# Reading an antibody interface on an AraC/XylS-type domain

The target was an HTH araC/xylS-type domain-containing protein from a candidate division KSB1 bacterium, and the sequence shown may be one domain of it. Proteins of this family are typically transcription regulators that bind DNA.

Target sequence: MPKQTAIAQAIGFLKANWLDGKSLKEIAHLHRVDAGNLVRAFRKQEGMTVKQFVDQKRKEHVLARLSDMKFLGYAIGAELGFANDLAFYRWVKRAFGVSFVELRARNSGDQKPGRSAKTIKE

The site discussed here combined helical residues, among them Y74, A78, Y89 and R104, with loop residues such as M69, K70, F71, L72 and D110. It offered greasy and aromatic surface alongside charges of both signs.

The binder was an antibody Fv, a heavy and a light variable domain. H: and L: mark its two chains, and residues without a prefix belong to the target. Numbering runs sequentially along each chain.

Starting binder: VH: EVQLVESGGNLVQPGGSLRLSCEVSGFTFSNDIFSWVRQAPGQGLEWLSIIFGNGRTNYAESVKDRFTISRPDSKNTLYLQMNSLRAEDTGTYFCARISQSSSGLDVVWGQGTTVTVSS VL: DIQMTQSPSSLSASVGDRVTITCQASQDIYNYLNWYQQKPGKAPKLLIYGASNLHTGVSSKFSGSGSGTHFTLTISSLQPEDIATYYCQQMLYSPSSFGGGTKVEIK

Folding the sequences together gives this model.
């Protein structure tokens, strides 16, 4: 496989499977590309680091789940692959600037009227 | 409408193994959470383990490395594999389904199955 | 792990009495607390979730309050069908934990 095609495929895989938790080294190995080249190509193409991309996706996931997970704090962290609940809650505070409970209070009520049970289940 | 029925409780000797089953019927969601809780005779509830919708698990320290919770994708059955059983593992074992929606939190319990660990 | 301390461990009250049970967490759990009722020989039943939200179909004689580390379950008028053991459970951290239970009896 040509190197640039393989790098493009590795970037596409990473963006589609960010929740998987596979490391850059694993993704580079799977696509038979150099990890350093993958990192540089990702940064050039996306305008951000892989870590920044994953953090952005995690923030989006938390916001999407707030309205339907407000009584089970640990469930969202488990979905995102955090090793323990403390790590998740500390990450939320860093990423959003407020505690998980404060973030939930700000966002959960405003999203309920337009969100059916069907939407929440997906 | 969701119902849970535990089975597999038995008399076993210390050091033995036992697998409990929890049959889940009714409508469930892929992100539902399942847990095992036990109750020694005349005692309170003790949380044991949990399995999340994505298959991740956690355990109480008292059973860590001896008990394994699992939920095979092809079946509506939750399992608790219990190894290296001790007298203090004697009790009634409940499975529970935890679900949350925009309308609130629900926790549905099974009826329990009894495990006795004795010489 | 979070320690959950219930008090009292048991109580006796007369029919019609107002009954209050307390639960204290060893660290802040905000409002992530459930209350359960367990009648003898039966599985637990969810009464209250999120410290103060009444579960669907549960009598309004039950109410929950508190946040942070101190929580209460109140039975406004005790009746014979309320003879049970009551448990709190924290829902913020995994491993989760239950309180030791409060056995409620009629005098």
């Amino acid at each position: 496989m040509p190197k640039q095609t393989a790098i493009a495929q590795a970037i596409g895989f990473l963006k589609a499977n960010w929740l998987d938790g596979k490391s850059l080294k694993e993704i580079a190995h799977l696509h038979r590309v150099d990890a350093g080249n993958l990192v540089r190509a990702f940064r050039k193409q996306e305008g951000m680091t892989v870590k920044q991309f994953v953090d952005q996706k995690r923030k989006e996931h938390v916001l999407a789940r707030l309205s339907d997970m407000k009584f089970l704090g640990y469930a969202i962290g488990a979905e995102l692959g955090f090793a323990n609940d403390l790590a998740f809650y500390r990450w939320v505070k860093r990423a959003f600037g407020v505690s998980f409970v404060e973030l939930r209070a700000r966002n959960s009520g405003d999203q309920k009227p337009g969100r059916s049970a069907k939407t929440i289940k997906e | 409408e969701v119902q849970l029925v535990e089975s597999g409780g038995n008399l076993v000797q210390p050091g033995g193994s036992l697998r409990l089953s929890c049959e889940v019927s009714g409508f469930t969601f892929s992100n539902d959470i399942f847990s095992w809780v036990r109750q020694a005779p005349g005692q309170g509830l003790e949380w044991l383990s949990i399995i999340f919708g994505n298959g991740r698990t956690n355990y109480a320290e008292s059973v860590k490395d001896r008990f394994t919770i699992s939920r095979p994708d092809s079946k509506n059955t939750l399992y608790l594999q219990m190894n290296s059983l001790r007298a203090e593992d004697t009790g009634t074992y409940f499975c529970a389904r935890i679900s949350q929606s925009s309308s609130g939190l629900d926790v549905v319990w099974g009826q329990g199955t009894t495990v006795t660990v004795s010489s | 792990d979070i320690q959950m301390t219930q008090s009292p461990s048991s109580l006796s009250a007369s029919v019609g009495d107002r009954v209050t049970i307390t639960c204290q967490a060893s660290q802040d759990i905000y409002n992530y607390l459930n209350w359960y009722q367990q009648k003898p020989g039966k599985a637990p039943k969810l009464l209250i979730y999120g410290a103060s939200n009444l579960h669907t179909g549960v009598s309004s004689k039950f109410s929950g309050s508190g946040s942070g580390t101190h929580f209460t379950l109140t039975i406004s008028s005790l009746q014979p069908e309320d003879i049970a053991t009551y448990y709190c459970q924290q829902m913020l951290y995994s491993p989760s934990s239950f309180g030791g239970g409060t056995k409620v009896e009629i005098k």

Everything said here about structure and binding was computed from models, and none of it has been tested at the bench. Each variant was compared with the parent, the best design up to that point. For the starting parent, the model gave no placement on the target reliable enough to read contacts from.

## 1. L:Y49H

The replacement L:Y49H exchanged a tyrosine for a histidine in the light-chain framework, beside CDR-L2. Its predicted effect on target engagement: comparable to the parent. Both side chains are aromatic, but histidine is smaller and more polar. Neither version had a dependable placement, so contacts could not explain the tie. The parent stayed as it was.

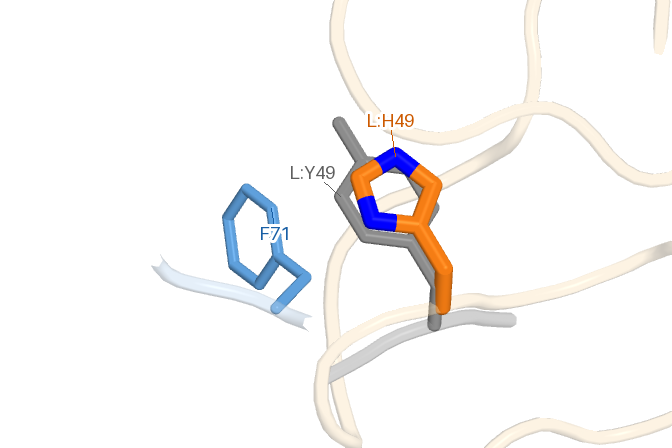
Close-up of L:Y49H with target residue F71, showing the old side chain in gray, the new one in orange and the target in blue. Here and below, any dashes link polar atoms that lie close in one sampled model; some don't hold up in repeat predictions, and the text doesn't count them.

## 2. H:S101R and H:S102V

Here two neighbors in CDR-H3 changed together: H:S101R brought in a long positive side chain, and H:S102V a small greasy one. Checked in silico, the pair looked like a wash. Again there were no trustworthy contacts before or after, so opposing effects from the two replacements could not be ruled out. The parent was kept.

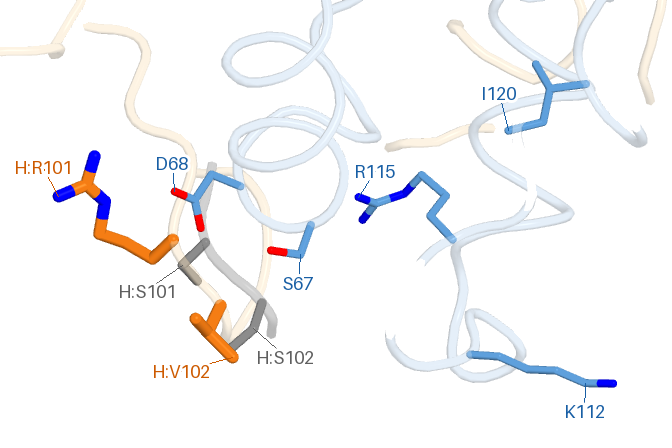
Close-up of H:S101R and H:S102V with target residues S67, D68, K112, R115 and I120.

## 3. H:S102R

This variant carried one replacement, H:S102R, which put a positive charge in CDR-H3 where a small, polar serine had been. With the binder modified in this way, its predicted affinity for the target held steady. Without a reliable placement, it was unclear whether the arginine met the target at all. The parent remained unchanged.

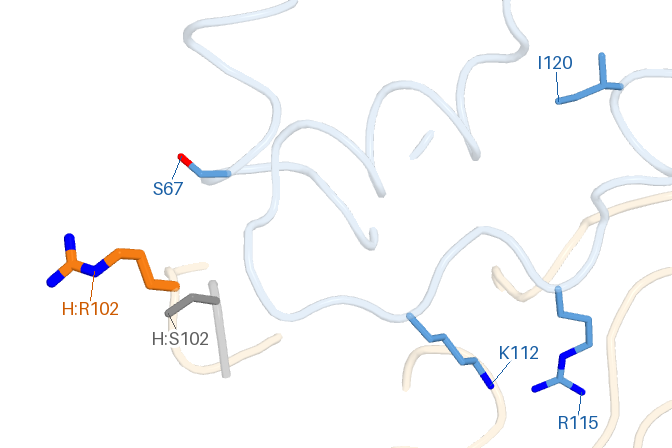
Close-up of H:S102R with target residues S67, K112, R115 and I120.

## 4. L:N31Q and L:G50Y

L:N31Q lengthened a polar side chain in CDR-L1, while L:G50Y placed a bulky aromatic ring in CDR-L2, where glycine had no side chain. The doubly changed binder was predicted to grip the target less tightly. The added bulk at L:50 may have been hard to fit, but no reliable contacts showed this, and the pair could not be separated. The parent carried on.

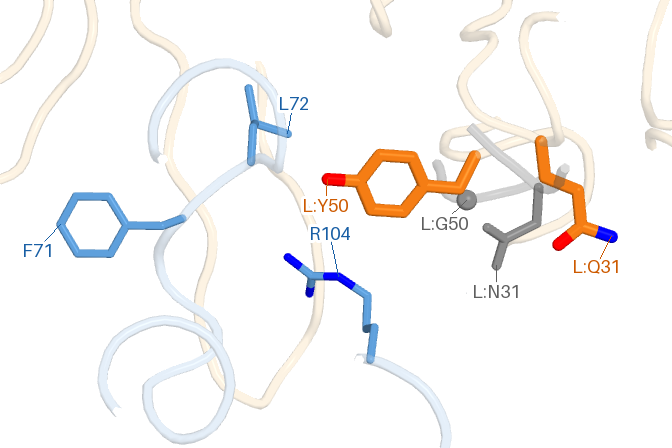
Close-up of L:N31Q and L:G50Y with target residues F71, L72 and R104.

## 5. H:S101I and L:Y32S

H:S101I made a CDR-H3 position greasy, and L:Y32S cut a CDR-L1 tyrosine down to a small serine. Together they yielded what was predicted to be a looser binder of the target. Losing a large aromatic side chain could plausibly have cost contact, yet the model offered no firm contacts to confirm it, and H:S101I may have shared the blame. The parent was retained.

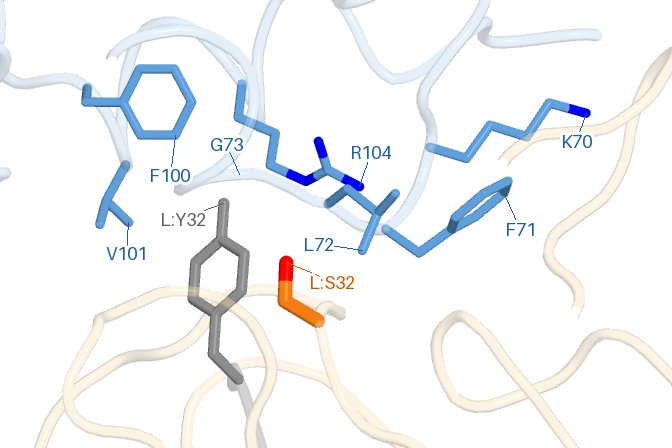
Close-up of L:Y32S with target residues K70, F71, L72, G73, F100, V101 and R104.

## 6. L:M91Q

L:M91Q replaced a greasy methionine in CDR-L3 with a polar glutamine. Predicted binding to the target was greatly improved. For the first time, the model settled on a placement that could be read. L:Q91 lay against L72 and Y74, hydrogen-bonded to Y74, and made a backbone-to-backbone hydrogen bond with G73. Glutamine can form side-chain hydrogen bonds that methionine cannot, which probably helped, and as the only replacement it could be credited with the gain. This variant became the new parent.

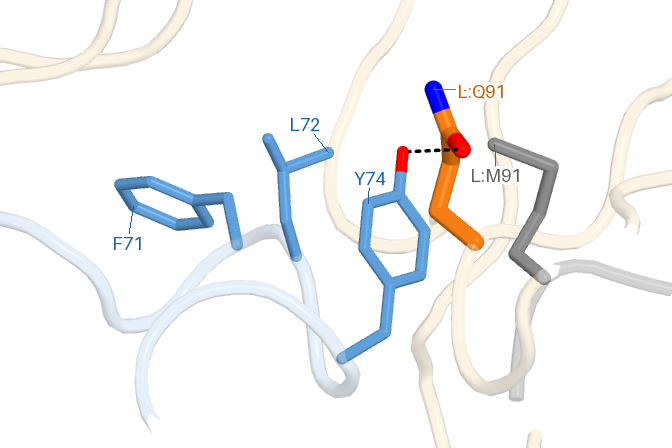
Close-up of L:M91Q with target residues F71, L72 and Y74.

## 7. H:F52I and L:Y30H

With contacts now visible, H:F52I took an aromatic ring out of CDR-H2, and L:Y30H put a smaller ring into CDR-L1. The predicted effect of the pair on target engagement: reduced relative to the parent. H:F52 had rested on Y74 and A78, whereas H:I52 kept only A78. L:Y30 had sat against V101, and L:H30 made just a glancing contact there. Nearby, L:N31 lost its hydrogen bond to R104. The lost aromatic contact with Y74 was a likely contributor, but the two replacements were not tested apart. The parent with L:Q91 stood.

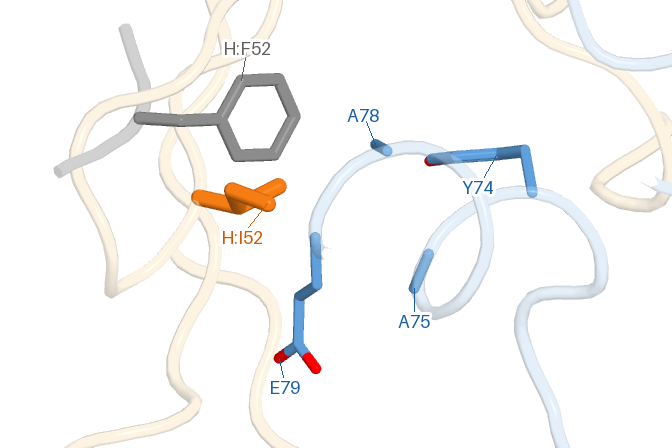
Close-up of H:F52I with target residues Y74, A75, A78 and E79.

## 8. H:L105G

H:L105G removed the whole side chain of a leucine in CDR-H3. Checked in silico, it looked like a severe downgrade. In the parent, H:L105 had nestled against F71 and L72, both greasy residues of the target. With glycine, the model no longer gave a dependable placement. Since this was the only replacement, the loss of greasy contact was the natural inference. The parent was left alone.

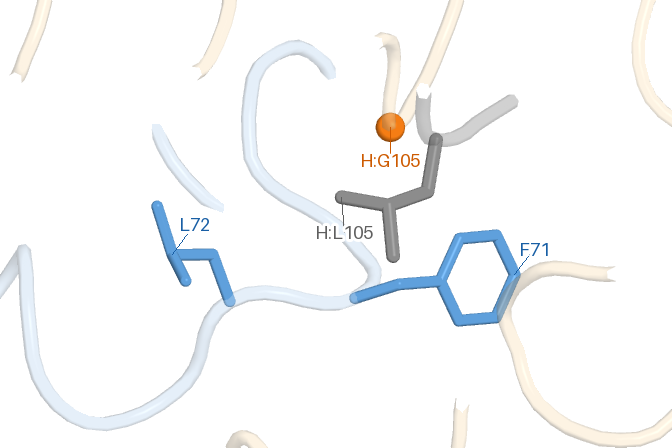
Close-up of H:L105G with target residues F71 and L72.

## 9. H:F52H and L:L92M

H:F52H exchanged one aromatic ring for a more polar one in CDR-H2, and L:L92M swapped leucine for the more flexible methionine in CDR-L3. Through these two replacements, the binder's predicted affinity for the target rose. H:H52 kept the contacts with Y74 and A78. L:M92 kept its backbone hydrogen bonds to Y74 and Y89 and its packing on Y89, and it also reached V101. Elsewhere, the side chain of H:R56 gained a hydrogen bond to the backbone of F82 and L:Y30 reached R104, while H:Q100 lost its contact with D68. The extra reach of methionine may have helped, though the credit belonged to the pair. This variant became the parent.

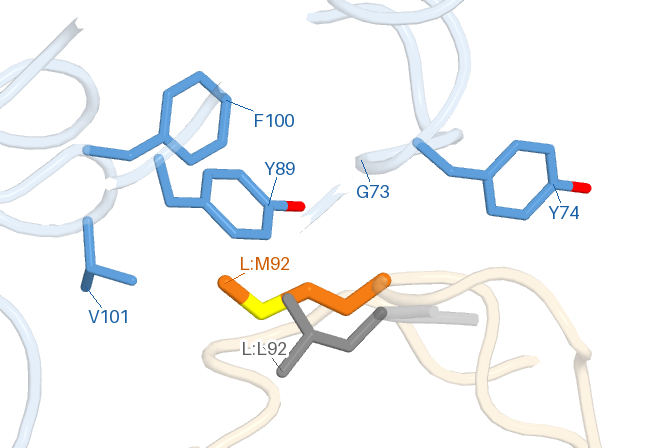
Close-up of L:L92M with target residues G73, Y74, Y89, F100 and V101.

## 10. H:I50W and L:S94Y

H:I50W enlarged a greasy residue in CDR-H2, and L:S94Y turned a small serine in CDR-L3 into a tyrosine. This form of the binder was predicted to grip the target far less tightly. Both original residues had packed on Y74, and the backbone of L:S94 had hydrogen-bonded to D85. The new model gave no reliable placement. Two large rings near the same tyrosine may have been too bulky, but which one did the harm stayed unknown. The parent held.

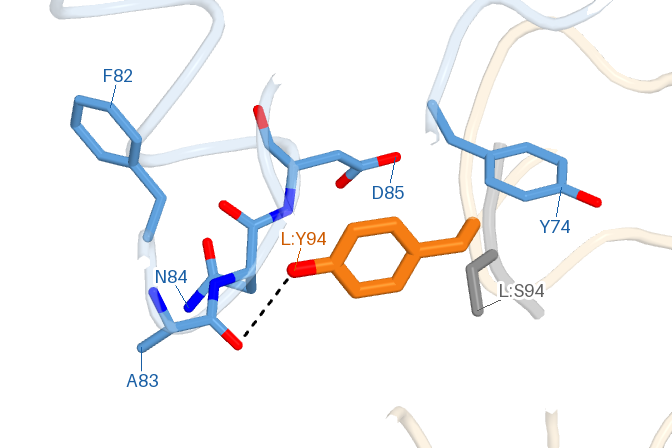
Close-up of L:S94Y with target residues Y74, F82, A83, N84 and D85.

## 11. H:N54E and H:S102G

H:N54E brought a negative charge into CDR-H2, and H:S102G stripped a small side chain from CDR-H3. The pair yielded a far looser predicted binder of the target. The side chain of H:N54 had hydrogen-bonded to the backbone of A78, but H:E54 only brushed S108. H:S102 had grazed K70, and H:G102 grazed D85 and Y89 instead. The whole modelled placement shifted, and L:Y32 lost its hydrogen bond to R104. Losing the asparagine's bond may have mattered, but the two replacements could not be told apart. The parent was unchanged.

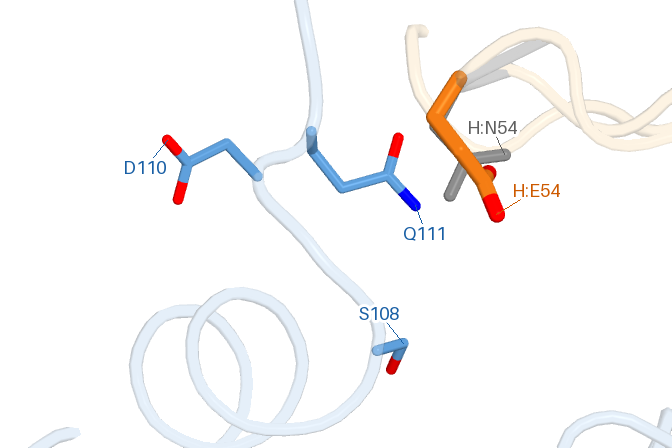
Close-up of H:N54E with target residues S108, D110 and Q111, the old binder laid onto the new pose.

## 12. L:G50W

L:G50W put the largest natural side chain at a CDR-L2 position that had none. Predicted binding to the target was badly impaired. L:G50 had made only slight contact with F71, and with tryptophan the model lost its dependable placement. Bulk was the simplest explanation, in keeping with the weaker prediction for the variant carrying L:G50Y, though that one had a second change. The parent stayed.

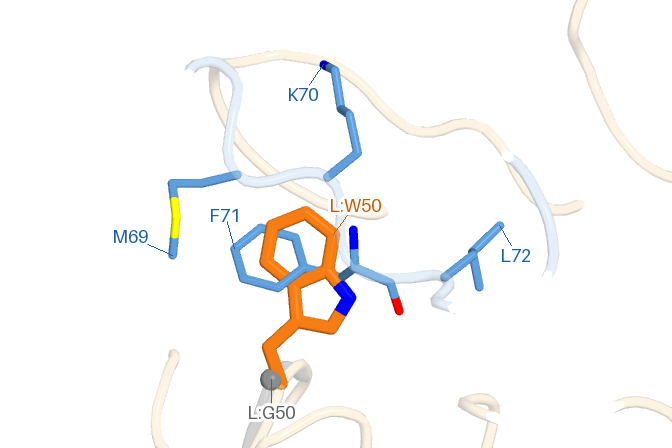
Close-up of L:G50W with target residues M69, K70, F71 and L72, the variant laid onto the earlier design's pose.

## 13. H:S102Q and L:Y32E

H:S102Q lengthened a polar side chain in CDR-H3, and L:Y32E replaced a CDR-L1 aromatic with an acid. The predicted effect on target engagement: reduced relative to the parent. L:E32 formed a salt bridge with R104, and its side chain hydrogen-bonded to the backbone of L72 and G73. It still touched F71, L72 and R104, but no longer packed on G73. H:Q102 traded a faint contact with K70 for one with D68. L:M92 gained F100, while L:Q91 lost its hydrogen bond to Y74. The new charge pair evidently did not make up for everything else, perhaps including the lost aromatic ring. The parent was kept.

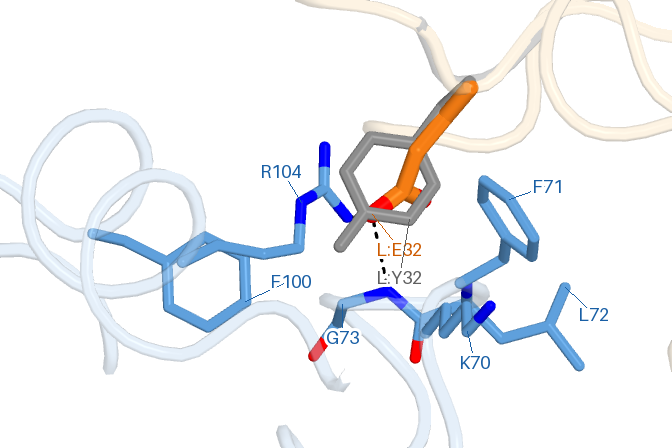
Close-up of L:Y32E with target residues K70, F71, L72, G73, F100 and R104.

## 14. L:Y30D and L:N31K

L:Y30D and L:N31K placed a negative and a positive charge side by side in CDR-L1. Checked in silico, the pair looked like a binder upgrade. L:Y30 had packed on V101 and R104 and hydrogen-bonded to D110. L:D30 kept the packing and formed a salt bridge with R104. L:N31 had only grazed R104, whereas L:K31 packed on M69 and formed a salt bridge with D110. In CDR-H3, H:Q100 moved its packing from L72 to F71 and its side-chain hydrogen bond from the backbone of F71 to that of L72. The backbone of H:S102 gained a hydrogen bond to K70, and H:L105 lost F71. Opposite charges meeting at two points probably helped, but only the pair was tested. This variant became the parent.

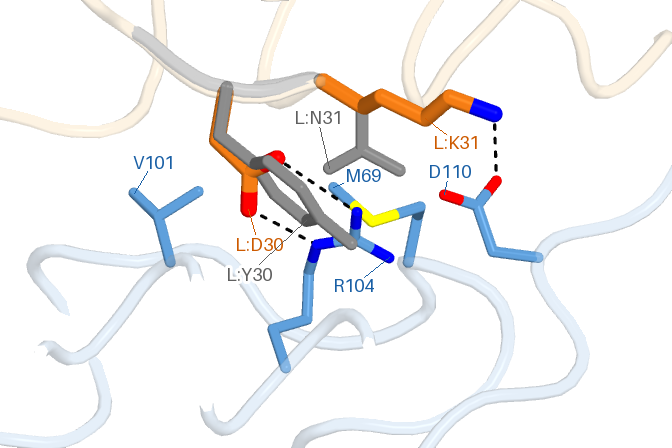
Close-up of L:Y30D and L:N31K with target residues M69, V101, R104 and D110, the old binder laid onto the new pose.

## The best design

That variant was the overall best, predicted to bind far better than the start. It carried H:F52H, L:Y30D, L:N31K, L:M91Q and L:L92M, and its modelled interface was moderately confident.

Final binder: VH: EVQLVESGGNLVQPGGSLRLSCEVSGFTFSNDIFSWVRQAPGQGLEWLSIIHGNGRTNYAESVKDRFTISRPDSKNTLYLQMNSLRAEDTGTYFCARISQSSSGLDVVWGQGTTVTVSS VL: DIQMTQSPSSLSASVGDRVTITCQASQDIDKYLNWYQQKPGKAPKLLIYGASNLHTGVSSKFSGSGSGTHFTLTISSLQPEDIATYYCQQQMYSPSSFGGGTKVEIK

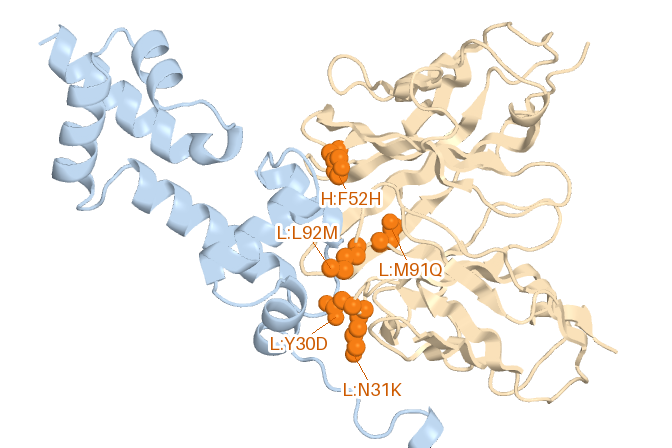
The whole final complex, with the target in pale blue, the binder in pale orange and the side chains that differ from the start as orange spheres.

## What this target wants from a binder

The predictions favored a polar, hydrogen-bonding side chain at L:91, facing Y74, and a greasy one at H:105, against K70 and L72 in the final model. They favored no side chain at L:50, where bulk was costly. These were the clearest lessons, each resting on a replacement tested alone.

The others came from pairs and deserve more caution. An acid at L:30 near R104 and a lysine at L:31 near D110 suited the charges there. An aromatic at H:52, next to Y74 and A78, looked better than isoleucine, and methionine at L:92 sat well against Y89 and F100. Keeping tyrosine at L:32 appeared wise, since both serine and glutamate appeared in weaker variants. Keeping H:I50, H:N54 and L:S94 was also the safer choice.

What to avoid, on these predictions, was bulk at L:50, loss of the greasy side chain at H:105, and the assumption that a new salt bridge pays for whatever it replaces. H:101, H:102 and L:49 remained open questions, because their early swaps were judged without a readable placement.